Designing a nanobody against a Pseudoalteromonas glutaredoxin family protein

The target, a glutaredoxin family protein from an unclassified Pseudoalteromonas: MSNLESSLRVELFYKEYCPFCKMVVKYINHQELNVELRETSLVSEYNEELVKEGGKKQVPCLKIIQAGNKTKWLYESMDIITYLKKHAAKLKLVE

The starting nanobody, numbered sequentially along the chain: DVQLQASGGGSVQAGGSLRLSCVASQNIPRNTQMGWYRQVPGSQRERVALIVGLLTFYAGSVEGRFTISRDNAKNSIYLQMNNLKPEDSAVYYCRARAGRFYWGQGTQVTVSS

Backbone model:
Amino acid sequence: MSNLESSLRVELFYKEYCPFCKMVVKYINHQELNVELRETSLVSEYNEELVKEGGKKQVPCLKIIQAGNKTKWLYESMDIITYLKKHAAKLKLVE
Amino acid sequence: DVQLQASGGGSVQAGGSLRLSCVASQNIPRNTQMGWYRQVPGSQRERVALIVGLLTFYAGSVEGRFTISRDNAKNSIYLQMNNLKPEDSAVYYCRARAGRFYWGQGTQVTVSS
């Protein structure tokens, strides 16, 4: 296991018209967090991945990729925001 | 690499309006985060407005007065600034996030009372 601090990646699966998604996207942008945004209405592969790997066709959902390609799927907008707050230092964009 | 060119700054009396433009050097995907920031000498850049797809977000100090918009055919974003106040005076920068942050050159906005 290499550098754990440098290997945390997060991806948000979302839809533009979803109010709970807008709340999470607003938080990400205001805190300038390094979160890849995957809009599931435009790219069917994102929706398929969410259902098959995440287990639910529900957005917003945060895909959390840790060292060793360990993946967690976190549903519910408030749980996602809580997670992002806890890990903000690791996810802060610095450039 | 993305290059951004901001323009439209100038001098205006309080209560006036200005429209800033920011043109990207290449096609920018629709859900790329873009935005406007401003900076007064000696201070940090502050976020003014952001656009991500159809979603827009504003600083509280400009909400209701400023409007961010995007024209994908022209690879541009705009900032319509109405009812300008002296505290809006700053150098305005556009920014795009495309794997990393790309900044445009600043355009000066000066609002006199």

All structures and outcomes here are computed predictions, and no affinity has been measured.

Candidate 1. Ala98Asp greatly improves predicted affinity over the starting design. Neither side chain at this CDR3 position keeps a steady contact with the target, but the binder's neighbouring Arg97 gains a salt bridge to target Glu32. The aspartate may act indirectly, by helping to position the loop or that arginine. This design becomes the reference.

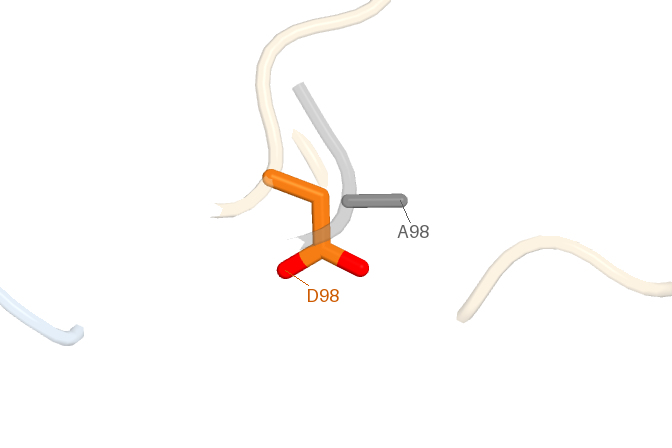
Ala98Asp, with no target residue near enough to draw; in the close-ups, old side chains are gray, new ones orange and target residues blue. In every panel, a dashed line is a polar contact in that particular model; some don't hold up in repeat predictions, and the text doesn't count them.

Candidate 2. Against the reference, Phe57Trp is predicted to bind far worse. In CDR2, Phe57 rests against Lys22, Val25 and Lys26 of a target helix, where valine and the lysines' hydrocarbon stems offer a greasy surface. With tryptophan, the complex cannot be modelled reliably. The larger ring may not fit, and Phe57 stays.

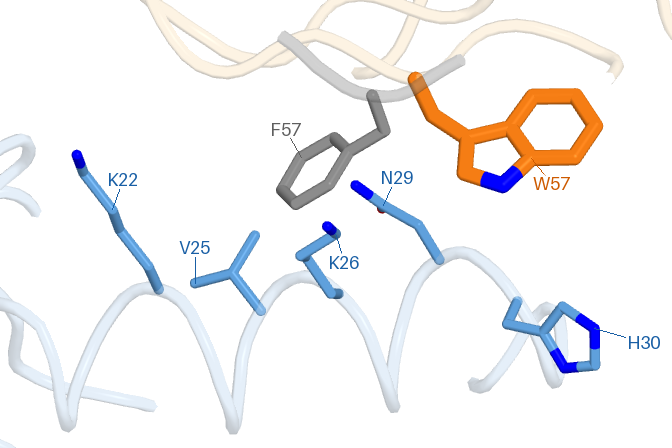
Phe57Trp with target Lys22, Val25, Lys26, Asn29 and His30.

Candidate 3. Predicted affinity after Arg97His/Phe101Tyr stands far below that of the reference. In CDR3, Arg97 hydrogen-bonds to target Asn29, pairs with Glu32 and leans on Leu93, while histidine keeps only the Leu93 contact. Tyr101 retains the phenylalanine's contacts with target Leu93 and Glu95 and now hydrogen-bonds to Glu32. Losing the long, charged arginine is a plausible cause, though the two changes cannot be separated. Both are dropped.

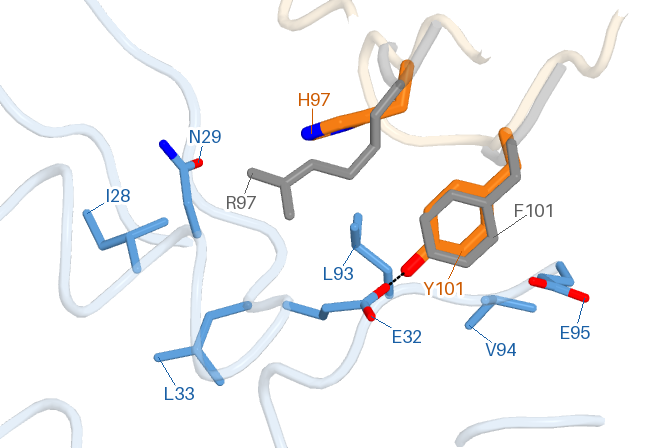
Arg97His/Phe101Tyr with target residues including Asn29, Glu32, Leu93 and Glu95.

Candidate 4. For the Leu55Met/Phe101Leu variant, predicted affinity stays about level. Leu55 in CDR2 touches target Glu16, Lys22 and Val25, and the longer methionine also reaches Tyr14 and Cys21. Meanwhile, Leu101 keeps target Glu95 but loses Glu32 and Leu93. A gain at one site may offset a loss at the other, or both effects may be small. The reference is unchanged.

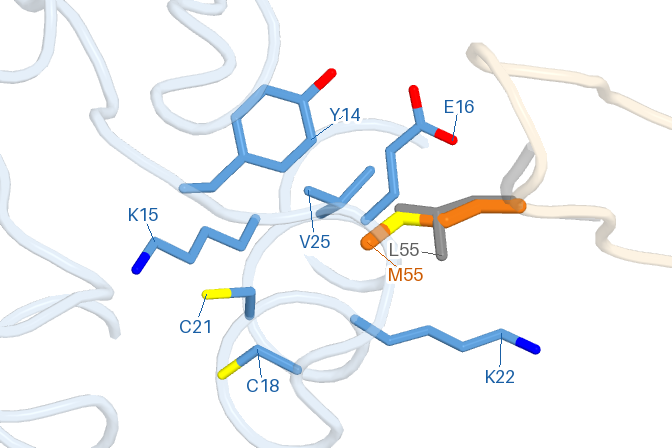
Leu55Met with target residues including Tyr14, Glu16, Cys21, Lys22 and Val25.

Candidate 5. The computed effect of Asn31Leu/Gly53Asn is a large decrease in binding. Asn31 in CDR1 only grazes target Tyr14, Leu37 and Glu39, and Gly53 in CDR2 just brushes Glu16. The variant has no dependable placement on the target and is set aside. Such light contacts explain little, although the glycine may allow a backbone shape that the loop needs.

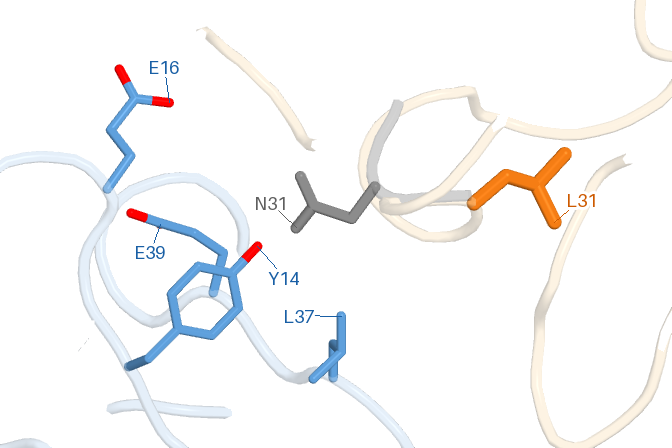
Asn31Leu with target Tyr14, Glu16, Leu37 and Glu39.

Candidate 6. Arg30Val/Phe57Ile sharply weakens predicted affinity. In the reference, Arg30 of CDR1 lies against target Leu42, and Phe57 covers Lys22, Val25 and Lys26. The variant's binding mode is uncertain, so its contacts cannot be compared. Both replacements are smaller and branch near the backbone, and either could leave the target surface poorly covered. Neither is kept.

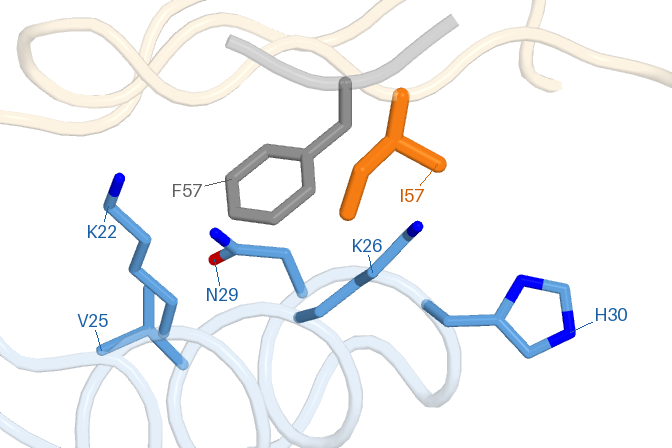
Phe57Ile with target Lys22, Val25, Lys26, Asn29 and His30.

Candidate 7. Compared with the reference, Asn31Ile is predicted to bind much less well. Isoleucine skims target Tyr14 and Leu42, where asparagine skims Tyr14, Leu37 and Glu39. Further away, binder Arg47 loses its contact with target His30, including a hydrogen bond to that backbone, and Phe57 loses target Lys22. This suggests that a hydrophobic residue here shifts how the nanobody sits. Asn31 stays.

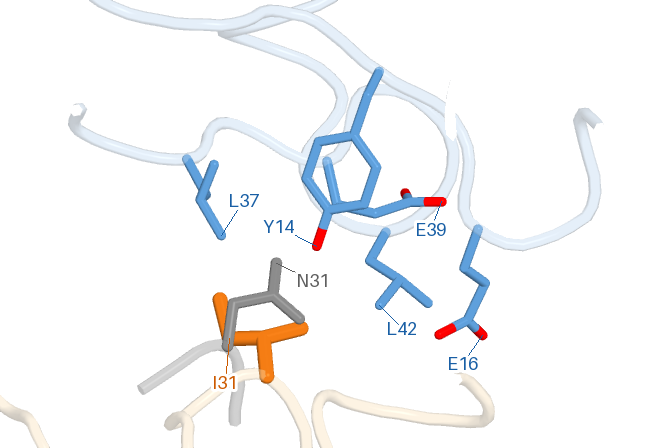
Asn31Ile with target Tyr14, Glu16, Leu37, Glu39 and Leu42.

Candidate 8. Modelled affinity after Leu54Ala/Phe101Asp lies well below that of the reference. Leu54 in CDR2 meets target Glu16 through its side chain and a backbone hydrogen bond, while Phe101 sits against Glu32, Leu93 and Glu95. No trustworthy complex emerges for the variant. Aspartate near those glutamates is likely to be repelled, though trimming Leu54 may also contribute. The pair is discarded.

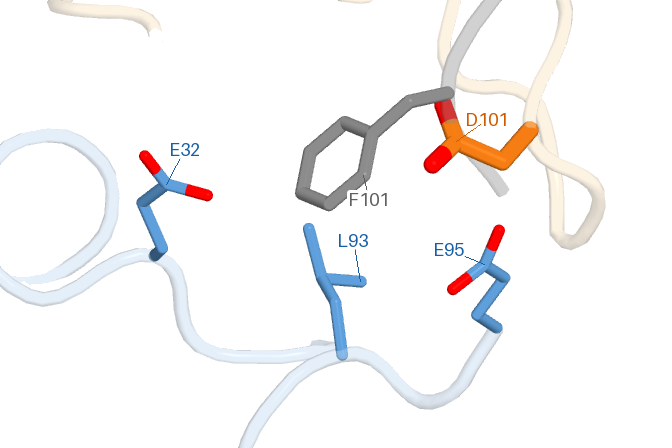
Phe101Asp with target Glu32, Leu93 and Glu95.

Candidate 9. For the Phe57Asp variant, predicted affinity falls steeply. Aspartate gives up the ring's contacts with target Lys22, Val25 and Lys26 and only brushes His30. Binder Arg97 also trades its salt bridge with target Glu32 for a hydrogen bond to Asn34. Nearby lysines might seem to invite an acid, but this patch apparently prefers a ring across their stems. Phe57 is retained.

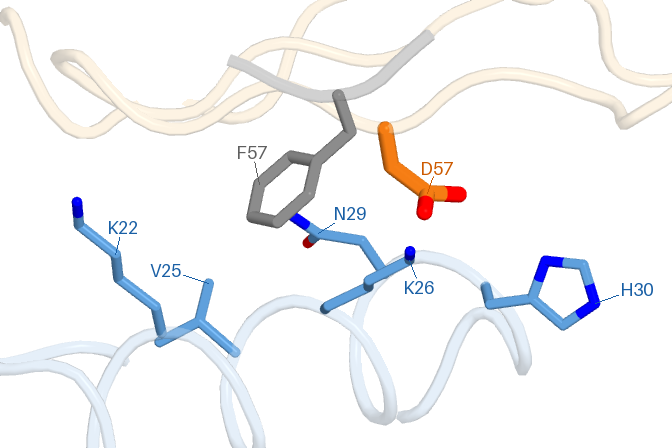
Phe57Asp with target Lys22, Val25, Lys26, Asn29 and His30.

Candidate 10. The computed effect of Leu55Met/Thr56Pro is an increase in binding. Methionine adds target Tyr14 to the leucine's contacts with Glu16, Lys22 and Val25. Thr56 scarcely reaches target Lys22, whereas the backbone of Pro56 hydrogen-bonds to it. Binder Val52 also settles against target Val25, although Arg47 loses its hold on His30. A snugger CDR2 may explain the gain, but neither change can be credited alone. This becomes the reference.

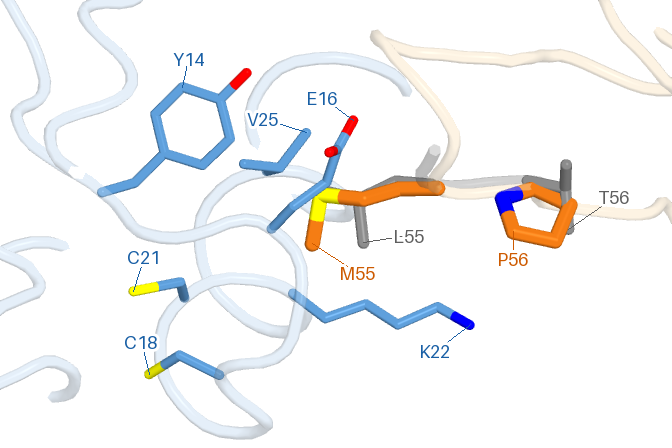
Leu55Met/Thr56Pro with target residues including Tyr14, Glu16, Lys22 and Val25.

Candidate 11. Val52Gly/Leu54Pro greatly weakens predicted affinity. In the reference CDR2, Val52 touches target Val25 and the backbone of Leu54 hydrogen-bonds to Glu16. The variant cannot be placed with confidence. Glycine removes a hydrophobic side chain, while proline restricts the backbone and has no amide hydrogen to donate, so either could unsettle the loop. Both are left behind.

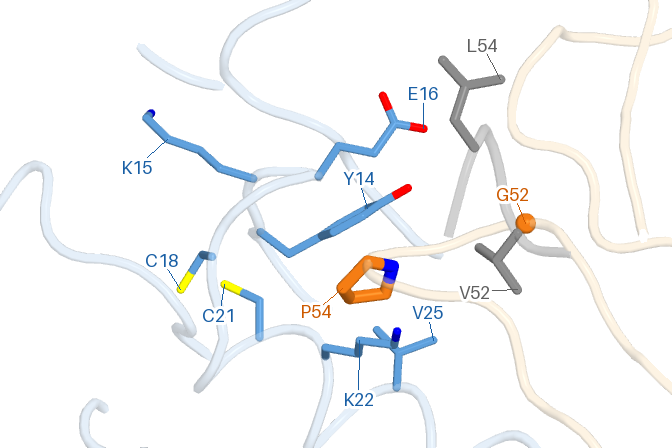
Val52Gly/Leu54Pro laid onto the earlier design's pose, with target residues including Glu16 and Val25.

Candidate 12. Against the reference, Leu54Asn/Pro56Thr is predicted to bind better. Asn54 keeps the backbone hydrogen bond to target Glu16 and adds a side-chain hydrogen bond and close contact, a sensible match for a carboxylate. The restored Thr56 keeps the backbone bond to target Lys22, so that bond does not require proline. Elsewhere, binder Gln33, Arg47 and Met55 gain contact with target Asn29, His30 and Cys21 respectively, while Arg47 loses a hydrogen bond to the Asn29 backbone. The pair goes forward as the new reference.

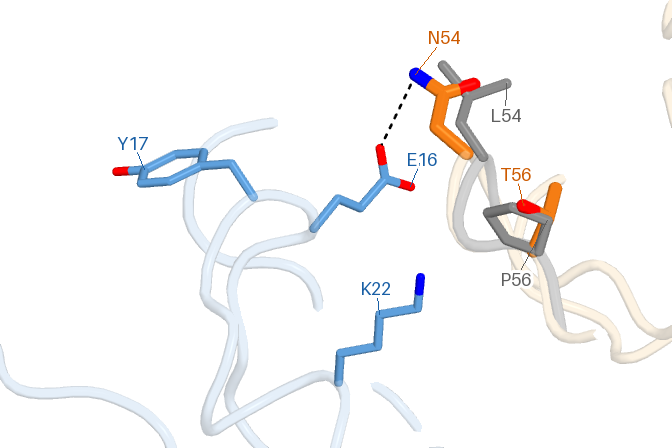
Leu54Asn/Pro56Thr with target Glu16, Tyr17 and Lys22.

Candidate 13. Predicted affinity after Arg30Asn/Gly53His stands far below that of the reference. Arg30 now forms a salt bridge with target Glu16, and the shorter, neutral asparagine makes no lasting contact. His53 presses against target Glu39 and Leu42, where glycine only brushes Glu16. The new contacts apparently cannot make up for the lost charge pair, or the histidine's bulk is itself harmful. Neither change is adopted.

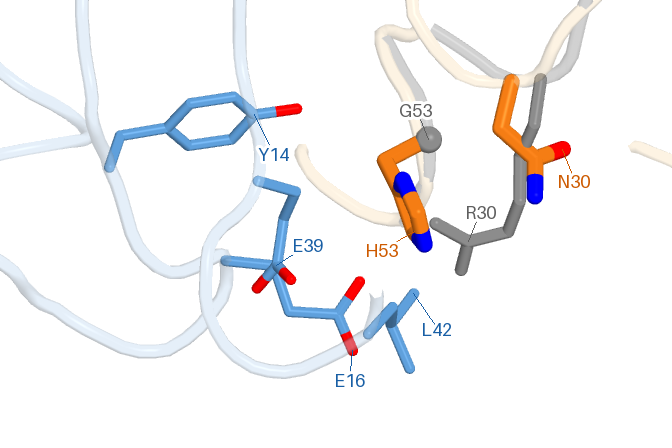
Arg30Asn/Gly53His with target Tyr14, Glu16, Glu39 and Leu42.

Candidate 14. For the Gly53Lys/Met55Val variant, predicted affinity drops sharply. Gly53 lies just within reach of target Glu16, and Met55 nestles among Tyr14, Glu16, Cys21, Lys22 and Val25. The modelling gives no reliable arrangement for the variant. Valine is probably too short for that space, and lysine may crowd the loop despite the acidic target residues nearby. The reference stands.

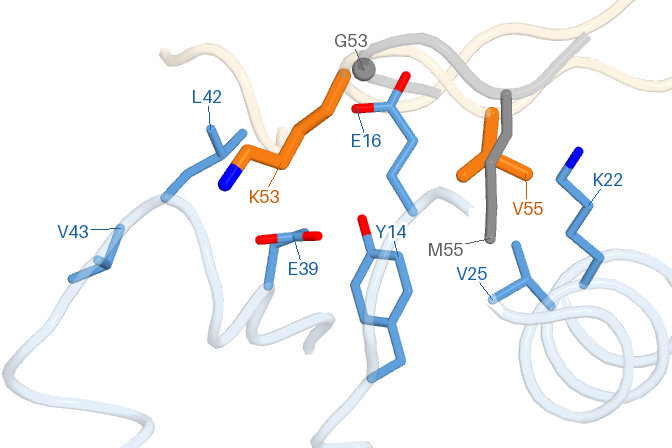
Gly53Lys/Met55Val with target residues including Tyr14, Glu16, Lys22, Val25 and Glu39.

Candidate 15. The computed effect of Val52Tyr is a large decrease in binding. Val52 is loosely surrounded by target Tyr14, Glu16, Val25, Asn29 and Leu37, which might look like room to fill. With tyrosine, however, the bound position is uncertain. The space is probably too tight for an aromatic ring, and valine stays.

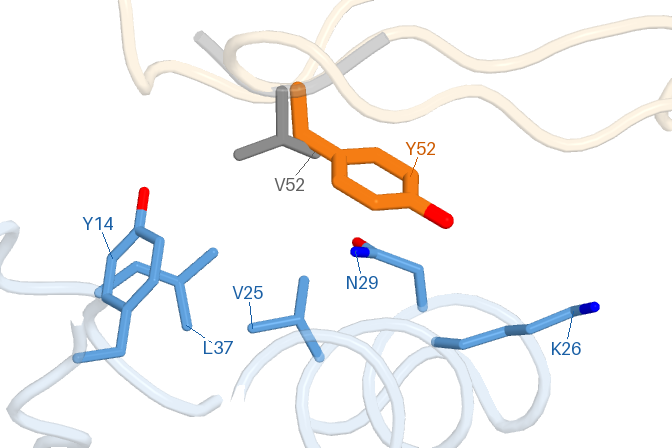
Val52Tyr with target Tyr14, Val25, Lys26, Asn29 and Leu37.

Candidate 16. Phe57Gln/Arg97Tyr severely weakens predicted affinity. It removes the ring lying on target Lys22, Val25 and Lys26, along with the arginine that pairs with Glu32 and touches Leu93. No convincing complex results. Glutamine offers less hydrophobic surface and tyrosine no positive charge, so either could be responsible. Both are dropped.

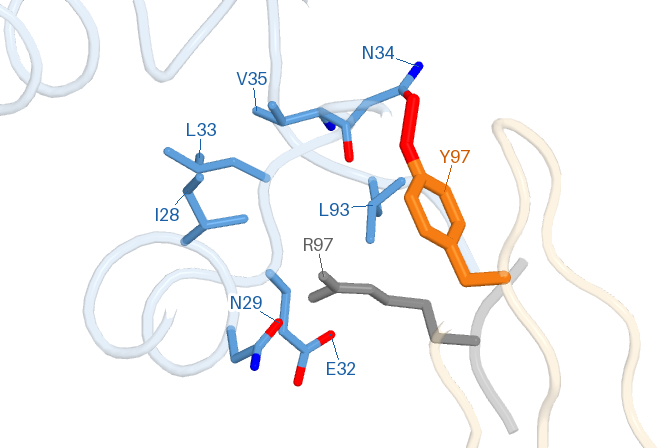
Arg97Tyr with target residues including Asn29, Glu32, Asn34 and Leu93.

Candidate 17. Relative to the reference, Phe57Val is predicted to bind far worse. The variant has no well-defined binding mode, and valine is probably too small to span target Lys22, Val25 and Lys26. Taken with the tryptophan and aspartate results, this suggests that the site needs the size and flat shape of phenylalanine as well as its hydrophobicity. Phe57 remains.

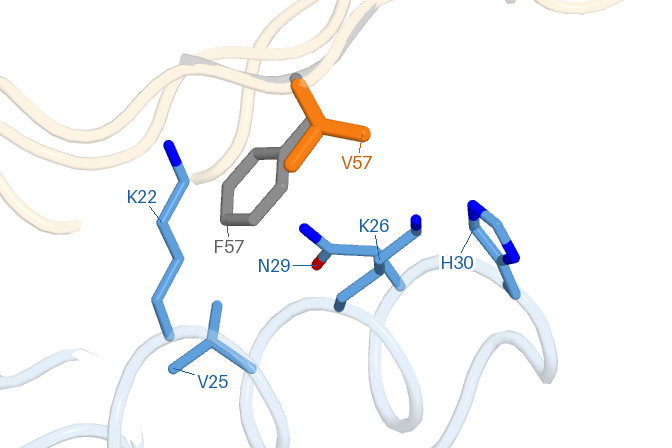
Phe57Val laid onto the earlier design's pose, with target Lys22, Val25, Lys26, Asn29 and His30.

Candidate 18. Predicted affinity after Leu50Arg stands below that of the reference. Leu50 in CDR2 rests on target Asn29. Arginine keeps that contact, hydrogen-bonds to the Asn29 backbone and forms a salt bridge with Glu32. Binder Arg47 and Arg97 also gain hydrogen bonds, to target His30 and the Leu33 backbone respectively. These contacts do not explain the loss, though another positive charge may be costly where binder arginines already gather around Glu32. Leucine is kept.

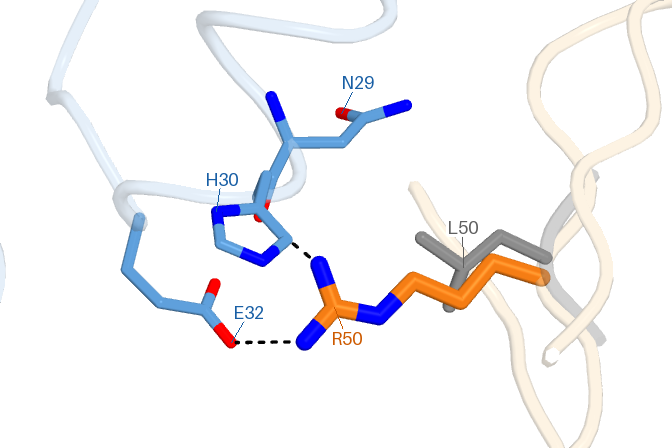
Leu50Arg with target Asn29, His30 and Glu32.

Candidate 19. For the Val52Asn/Thr56Asp variant, predicted affinity falls a long way. Val52 lightly touches a partly hydrophobic area that includes target Tyr14, Val25 and Leu37, and the Thr56 backbone bonds to Lys22. The variant cannot be positioned reliably. Asparagine may suit that area poorly, or aspartate may disturb the loop. The reference is unchanged.

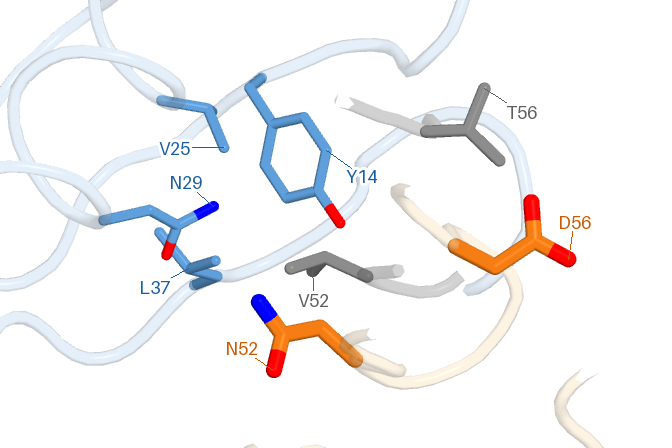
Val52Asn/Thr56Asp with target Tyr14, Val25, Asn29 and Leu37.

The best design overall is candidate 12, which differs from the start by Leu54Asn/Leu55Met/Ala98Asp. It is predicted to bind far better than the starting nanobody, and its interface is modelled with confidence.

Final sequence: DVQLQASGGGSVQAGGSLRLSCVASQNIPRNTQMGWYRQVPGSQRERVALIVGNMTFYAGSVEGRFTISRDNAKNSIYLQMNNLKPEDSAVYYCRARDGRFYWGQGTQVTVSS

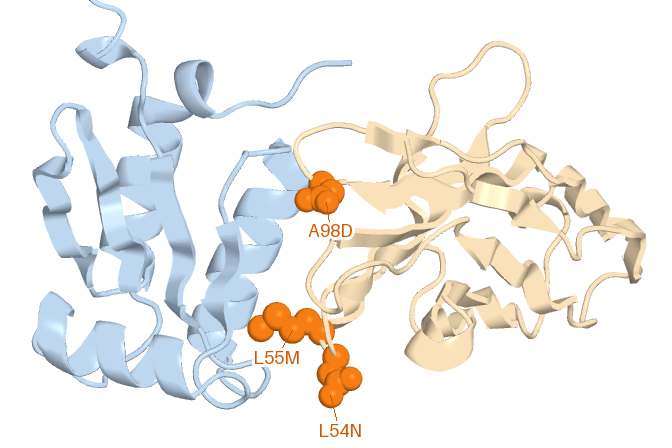
The whole final complex, with the target pale blue, the binder pale orange and the side chains that differ from the start as orange spheres.

Along the target's helix, the predictions favor closely fitted hydrophobic side chains: Phe57 across target Lys22, Val25 and Lys26, Met55 reaching Tyr14 and Cys21, and Leu50 against Asn29. Phenylalanine at 57 has the firmest support, since every variant replacing it fares far worse.

Around that core, they favor polar partners. Target Glu16 takes binder Arg30 and Asn54, while target Glu32 takes Arg47, Arg95 and Arg97, with Asp98 apparently helping indirectly. Binder Gln33 hydrogen-bonds to target Asn29, Asn31 to the Leu37 backbone, and the Thr56 backbone to Lys22. At the target's C-terminal end, binder Phe101 covers Leu93, Val94 and Glu95, and Trp103 hydrogen-bonds to Glu95.

The predictions argue against a hydrophobic residue at binder position 31, a large ring at 52 and an extra arginine at 50. On the evidence of paired changes only, they also favor keeping Gly53, Arg30 and Arg97, and avoiding proline at 54 or an acid at 101.